# Mutating a minibinder against a Cro/Cl family regulator

A lone cysteine, just after a pair of prolines, marks the binding site on this target, a Cro/Cl family transcriptional regulator from Acetobacteraceae. Nothing here has been tested at the bench: all structures and effects on binding are model predictions.

Target sequence, possibly one domain of the protein: MDTKDLIRRAGGTNKVASAVQRKHNTVAGWQKIPPCHVVAVAELSGVPPHLIRPDVFPPPEIEAGRAFKPPPPS

Starting binder, 71 residues: PSAAEIELKIIAREVLRKLKSPLIKKAHKILTEYYRKLLKEIKSREEQIKLLQPFIEIAKEFLEEDKEANQ

Co-folded model of the target and the binder:
């Protein structure tokens, strides 16, 4: 999932920086969400951690077989 | 518990002893519980053992970020 979209969903660079106790410039420079900050971004954005970093949080075997509905546009 | 589940617990305990930041410790506990649940659902012992390698590598990244938080 795109890092800039995740940060926007989480409430913006400053909000994420405060939550992970880093400077806003550090967060703004992320190419990928650092593994130790995936949980914080997941909580703020409402995006499950296995969709943020599936290499850190592998999808569960049961979830991999489950139908996934996209969020409604409203 | 499988050998992979026992090893996961040992690795996680050692990592938590080294981590200092409460935020990063909480994140590692959540990651460990996530991996523990994955291991319970995996029936192949070979596949279970394969999950330990990324868990170990990710722990190194947690320790590096924790070091930066304490500088």
């Amino acid at each position: 999932m795109d890092t800039k979209d995740l940060i926007r969903r989480a409430g913006g660079t400053n909000k994420v920086a405060s939550a992970v106790q880093r400077k806003h410039n550090t967060v703004a420079g992320w190419q990928k969400i650092p593994p130790c900050h995936v949980v914080a971004v997941a909580e703020l954005s409402g995006v499950p951690p296995h969709l943020i970093r599936p290499d850190v949080f592998p999808p569960p075997e049961i979830e991999a077989g489950r139908a996934f509905k996209p969020p409604p546009p409203s | 518990p499988s050998a992979a589940e026992i090893e996961l617990k040992i690795i996680a305990r050692e990592v938590l002893r080294k981590l200092k930041s409460p935020l990063i410790k909480k994140a590692h506990k959540i990651l460990t519980e996530y991996y523990r649940k994955l291991l319970k659902e995996i029936k192949s012992r070979e596949e279970q053992i394969k999950l330990l390698q990324p868990f170990i590598e990710i722990a190194k990244e947690f320790l590096e970020e924790d070091k930066e938080a304490n500088q």

The binder meets the target with its second and third helices. Each candidate is made from the current lead and compared with it, beginning with the starting design.

## L23T and E41D

Q: Is predicted binding impaired by L23T with E41D?

A: Yes, severely, and no reliable pose emerges. In the lead, binder Leu23 on helix 2 rests against target Val20 and Gln21, while Glu41, farther along that helix, only grazes target Pro60 and Glu61. Smaller, polar threonine may cover Val20 poorly, but the two mutations cannot be separated.

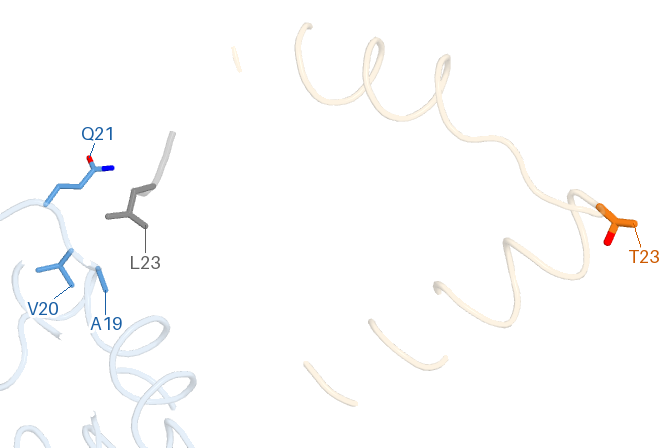
L23T overlaid on the lead's pose near target Ala19, Val20 and Gln21, with the old side chain gray, the new one orange and target residues blue. These views use one predicted model apiece and draw its polar contacts as dashes; the text counts only contacts that most of the models share.

## Y34N and L38M

Q: Would you expect Y34N with L38M to help the binder engage the target?

A: No, they should hinder it greatly. On binder helix 2, Tyr34 lies against target Phe57 and Pro58 and hydrogen-bonds to the Pro58 backbone; asparagine keeps only the Phe57 contact. Methionine retains Leu38's contact with target Pro58 but loses Pro60. Binder Lys26 gains a salt bridge to target Glu43, and binder Ala27 settles against target Cys36, but these apparently cannot offset the looser hold on the proline-rich loop.

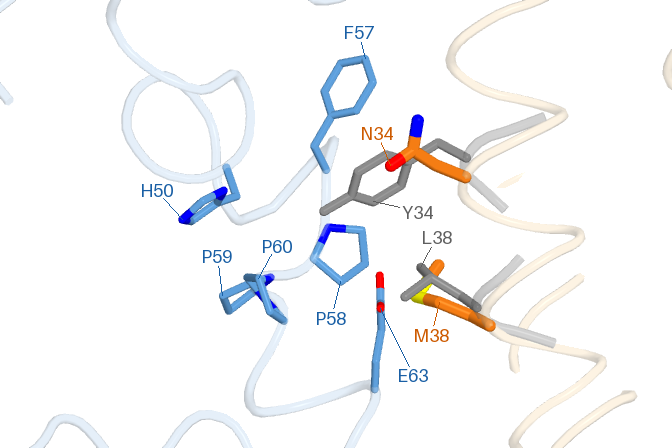
Y34N and L38M beside target Phe57, Pro58, Pro59 and Pro60.

## K26R

Q: Is the K26R candidate predicted to bind less or more avidly than the current lead?

A: Far less avidly, with no dependable placement on the target. Binder Lys26, on helix 2, just brushes target Glu43. Arginine keeps the positive charge, and the contacts do not explain the drop.

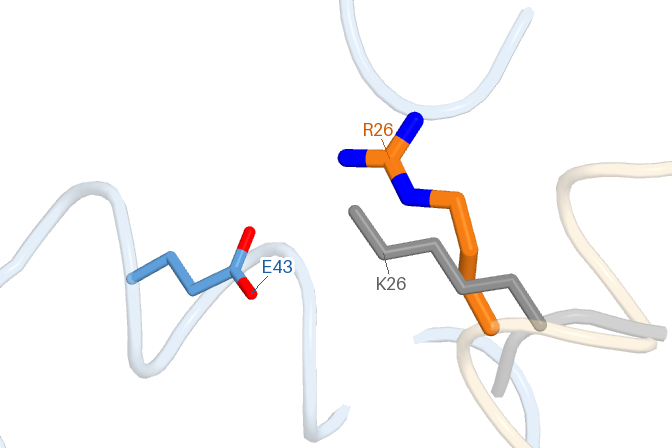
K26R overlaid on the lead's pose near target Glu43.

## A27H and A69D

Q: Do A27H and A69D make this a weaker binder in the model?

A: Yes, much weaker, and its pose becomes uncertain. Binder Ala27 on helix 2 lightly touches target Cys36 and Val39, and Ala69 on helix 3 skims target Arg22. A rigid histidine ring may fit badly, or aspartate may disfavor the helix; either could be responsible.

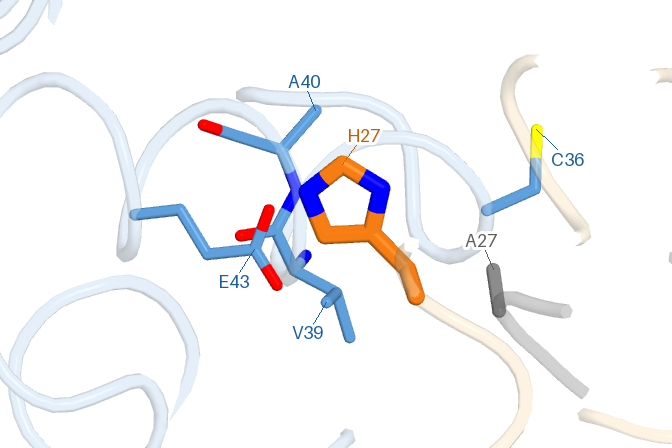
A27H overlaid on the lead's pose near target Cys36, Val39, Ala40 and Glu43.

## A69M

Q: Is predicted binding impaired by A69M?

A: Not at all; it is enhanced, and this candidate becomes the current lead. Where binder Ala69 scarcely reaches target Arg22, methionine lies against target Gln21. Its long, flexible side chain plausibly extends the interface by covering the hydrocarbon part of the glutamine. Binder Lys26 also forms a salt bridge with target Glu43.

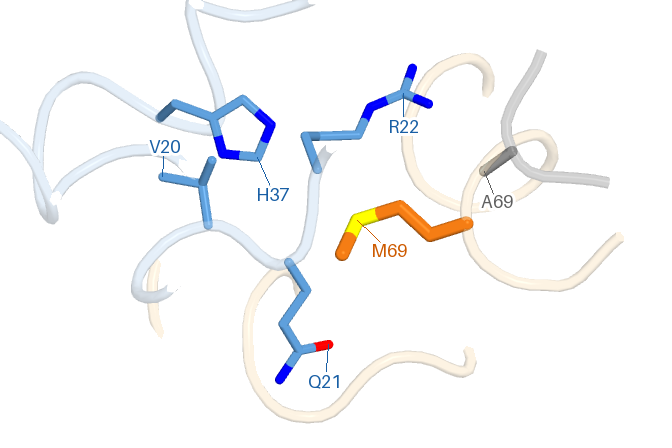
A69M beside target Val20, Gln21, Arg22 and His37.

## K26R and A27E

Q: Would you expect K26R with A27E to help engagement?

A: Yes, they should help, and both are carried forward with Met69. Binder Arg26 keeps the salt bridge to target Glu43. Unlike the alanine it replaces, binder Glu27 nestles against target Cys36, His37 and Val39 and hydrogen-bonds to the backbone of Val39 and Ala40. A carboxylate suits the free backbone NH groups often found near the start of a helix. Binder Met69 adds contact with target Arg22, while binder Glu65 loses its hydrogen bond and packing with target His37.

The new contacts point toward Glu27, but neither mutation is isolated. K26R alone fared badly in the starting design, so its effect may depend on context.

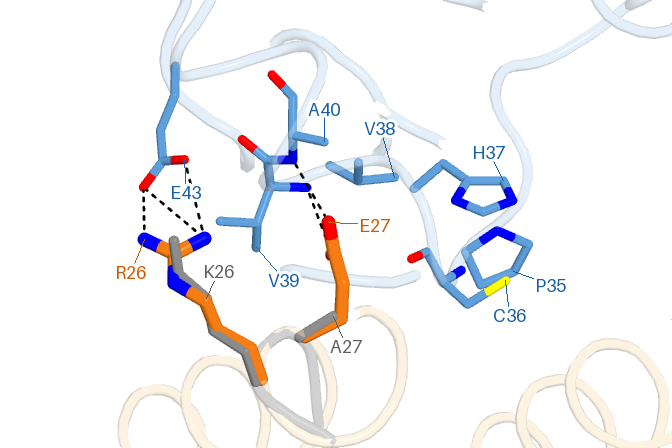
A27E and K26R beside target Cys36, His37, Val39, Ala40 and Glu43.

## L23I

Q: Does the model have the L23I candidate binding less or more avidly than the current lead?

A: Less avidly. Binder Ile23 touches the same target residues as leucine, Val20 and Gln21, so the contacts alone give no explanation. Isoleucine branches at the beta carbon, as threonine does, which may suit the helix or the local fit less well.

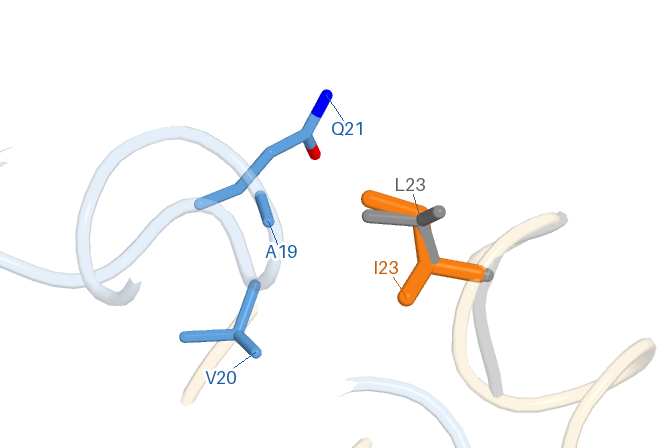
L23I beside target Ala19, Val20 and Gln21.

## Y34E

Q: Does Y34E make this a weaker predicted binder?

A: Yes, far weaker, with no trustworthy pose. Binder Tyr34 offers target Phe57 and Pro58 an aromatic face and hydrogen-bonds to the Pro58 backbone. Glutamate has no ring and would bring a charge to a nonpolar patch, a likely mismatch.

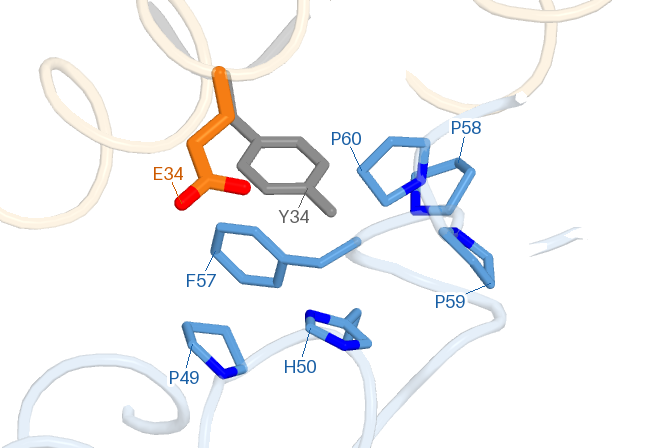
Y34E overlaid on the lead's pose near target His50, Phe57, Pro58 and Pro60.

## E27A and Y34F

Q: Is modelled binding impaired by E27A with Y34F?

A: Yes, badly, and the docking becomes unreliable. Alanine cannot make binder Glu27's side-chain bonds to the backbone of target Val39 and Ala40. Phenylalanine keeps binder Tyr34's ring but lacks the hydroxyl that presumably bonds to target Pro58. Either loss could matter, or both.

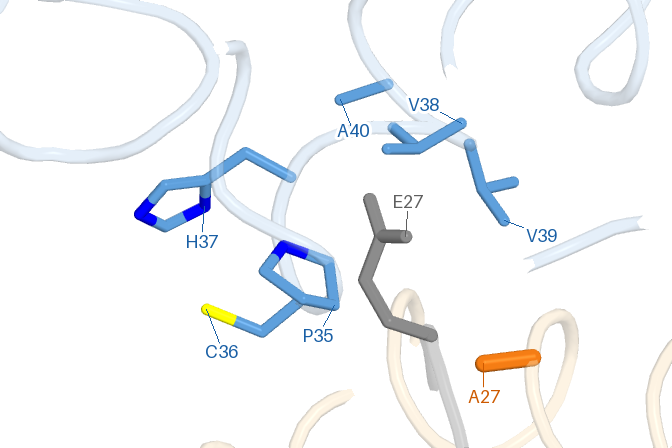
E27A beside target Cys36, His37, Val39 and Ala40.

## Y35F and F62A

Q: Would you expect Y35F with F62A to help the binder engage?

A: No, they should hinder it severely, and the model finds no convincing pose. Binder Tyr35, on helix 2, hydrogen-bonds to the backbone of target Val56 and leans on Pro58. Binder Phe62, on helix 3, covers target Pro35 and Cys36. Removing a hydroxyl and a whole ring together leaves the cause open.

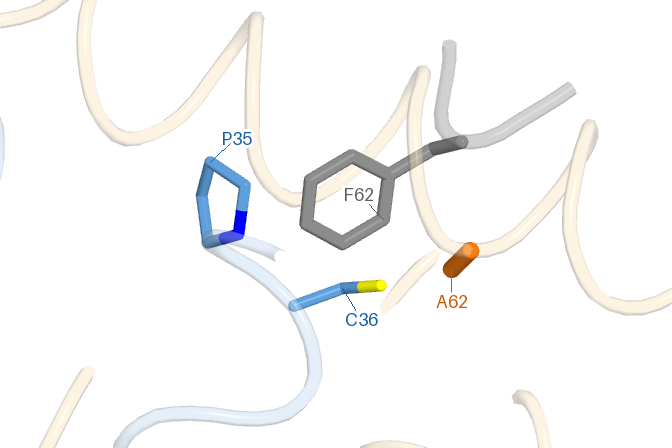
F62A beside target Pro35 and Cys36.

## L23V and F62Y

Q: Should the candidate with L23V and F62Y bind less or more avidly, by prediction?

A: Much less avidly, and its position on the target is unresolved. Valine is beta-branched and shorter than binder Leu23, so it may fit target Val20 and Gln21 poorly. Tyrosine adds a hydroxyl where binder Phe62 meets the largely nonpolar target Pro35 and Cys36. The effects cannot be untangled.

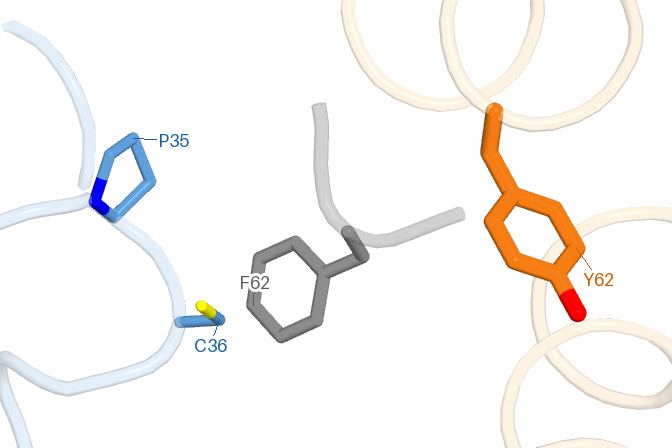
F62Y overlaid on the lead's pose near target Pro35 and Cys36.

## R26T and E41R

Q: Do R26T and E41R weaken the binder in the model?

A: Yes, greatly, leaving no credible pose. Short, neutral threonine cannot reproduce binder Arg26's salt bridge to target Glu43. Binder Glu41 only grazes target Glu61, and although arginine there would complement that acid, it brings no rescue. The lost salt bridge is a plausible but unproven cause.

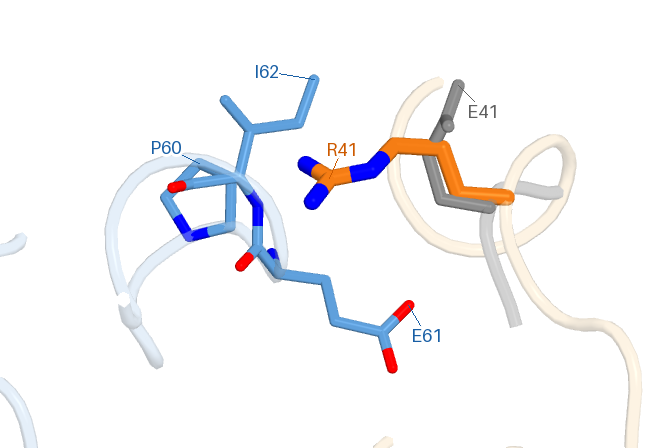
E41R overlaid on the lead's pose near target Pro60, Glu61 and Ile62.

## Y35F

Q: Is predicted binding impaired by Y35F alone?

A: Yes, heavily, and the pose is no longer dependable. Phenylalanine retains a ring that could meet target Pro58, lacking only binder Tyr35's hydroxyl. The hydrogen bond to the target Val56 backbone therefore appears important.

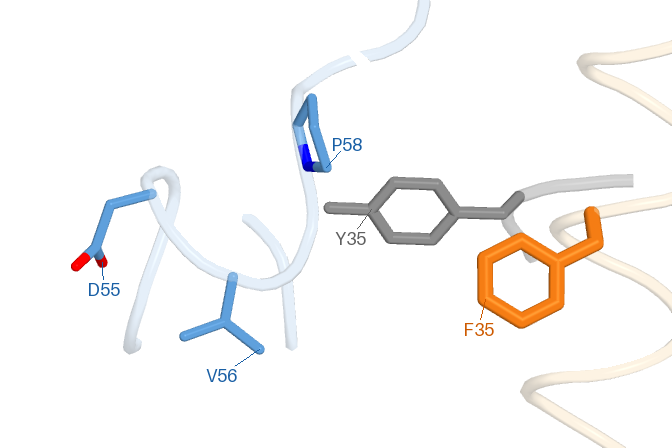
Y35F overlaid on the lead's pose near target Asp55, Val56 and Pro58.

## Y34S

Q: Would you expect Y34S to help engagement?

A: No, it should hinder it greatly, and no reliable complex is predicted. Serine has a hydroxyl, like binder Tyr34, but is probably too short to reach the target Pro58 backbone, and has no ring to lay against Phe57 and Pro58.

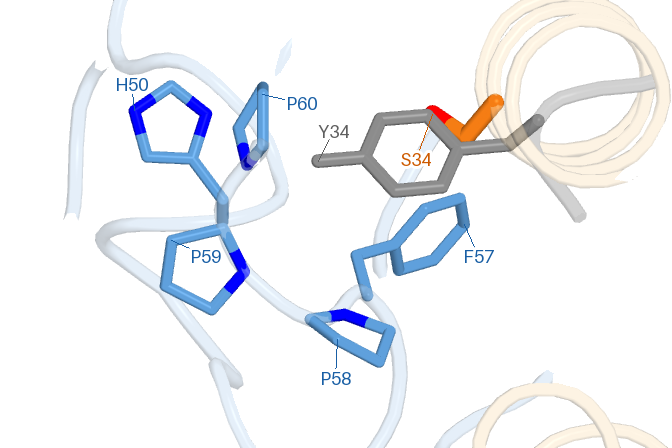
Y34S overlaid on the lead's pose near target His50, Phe57, Pro58 and Pro60.

## E41H and F62T

Q: Is the candidate with E41H and F62T computed to bind less or more avidly?

A: Far less avidly, with its placement in doubt. Binder Glu41 has only a glancing contact with target Glu61, whereas binder Phe62 sits against target Pro35 and Cys36. Trading that ring for a small polar group is the likelier cause, though histidine may contribute.

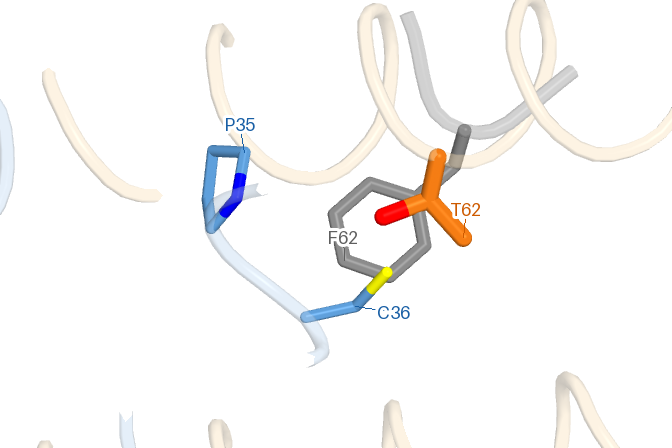
F62T beside target Pro35 and Cys36.

## F62I

Q: Does F62I make this a weaker predicted binder?

A: Yes, much weaker, and the model cannot dock it with confidence. Isoleucine is hydrophobic, but lacks the broad, flat face that binder Phe62 presents to target Pro35 and Cys36. Shape seems to matter here as well as hydrophobicity.

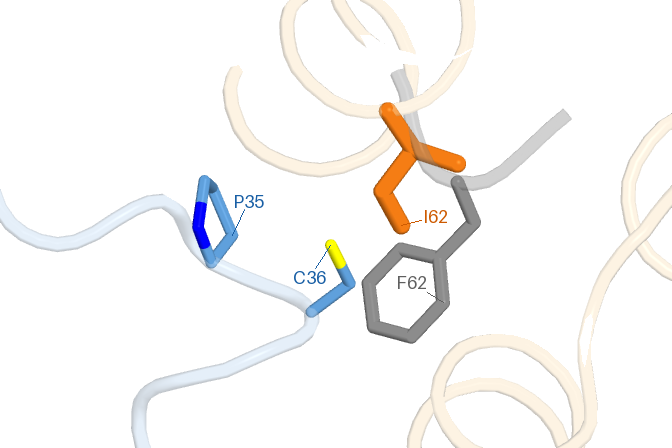
F62I beside target Pro35 and Cys36.

## Y35M

Q: Is modelled binding impaired by Y35M?

A: Yes, severely, with no settled pose. Methionine could offer target Pro58 a nonpolar surface but, like phenylalanine, cannot replace binder Tyr35's hydrogen bond to the target Val56 backbone. That shared lack may explain both results.

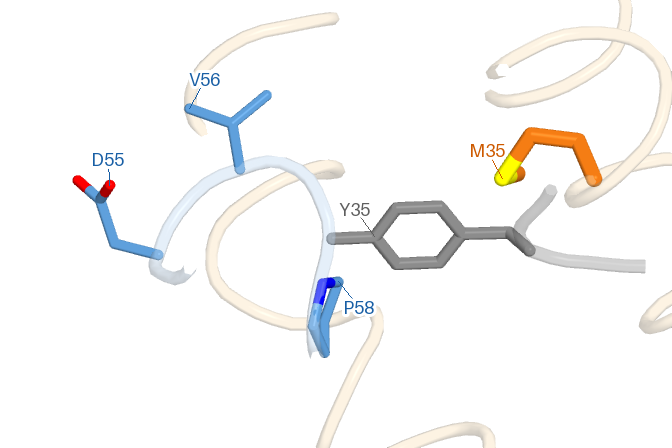
Y35M overlaid on the lead's pose near target Asp55, Val56 and Pro58.

## The best design

The best design carries K26R, A27E and A69M. It is predicted to bind far better than the starting design, with a confidently modelled interface.

Its sequence: PSAAEIELKIIAREVLRKLKSPLIKREHKILTEYYRKLLKEIKSREEQIKLLQPFIEIAKEFLEEDKEMNQ

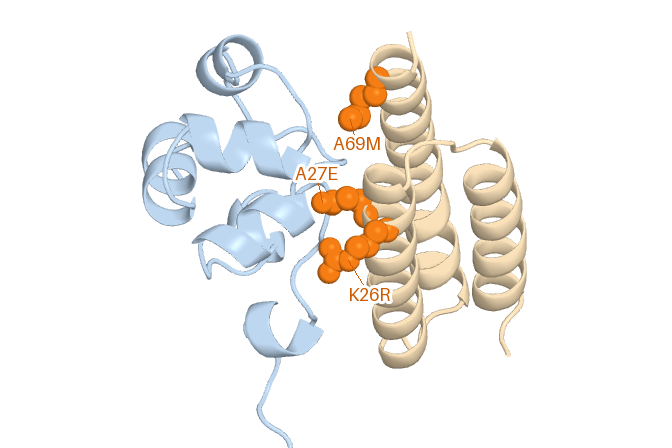
The whole final complex, with the target pale blue, the binder pale orange and the side chains changed by K26R, A27E and A69M as orange spheres.

## What this target wants from a binder

At the target loop from Val56 to Pro58, the predictions favor tyrosines at binder positions 34 and 35, combining ring packing with hydrogen bonds to the target backbone. Over target Pro35 and Cys36 they favor phenylalanine at binder position 62, and against target Val20 and Gln21, leucine at position 23.

They also favor binder Glu27, bonded to the backbone of target Val39 and Ala40, together with binder Arg26 facing target Glu43. A long, nonpolar methionine at binder position 69 reaches target Gln21 and Arg22. Binder Ile24, Ile30, Leu31, Ile58, Glu61 and Glu65 also line the interface but are never varied, and Leu38 and Glu41 change only alongside other mutations, so their preferences remain unknown.

The predictions argue against small or acidic residues at binder position 34, losing the hydroxyl at 35, losing the ring at 62 and beta-branching at 23. Even conservative mutations can sharply lower predicted binding to this target.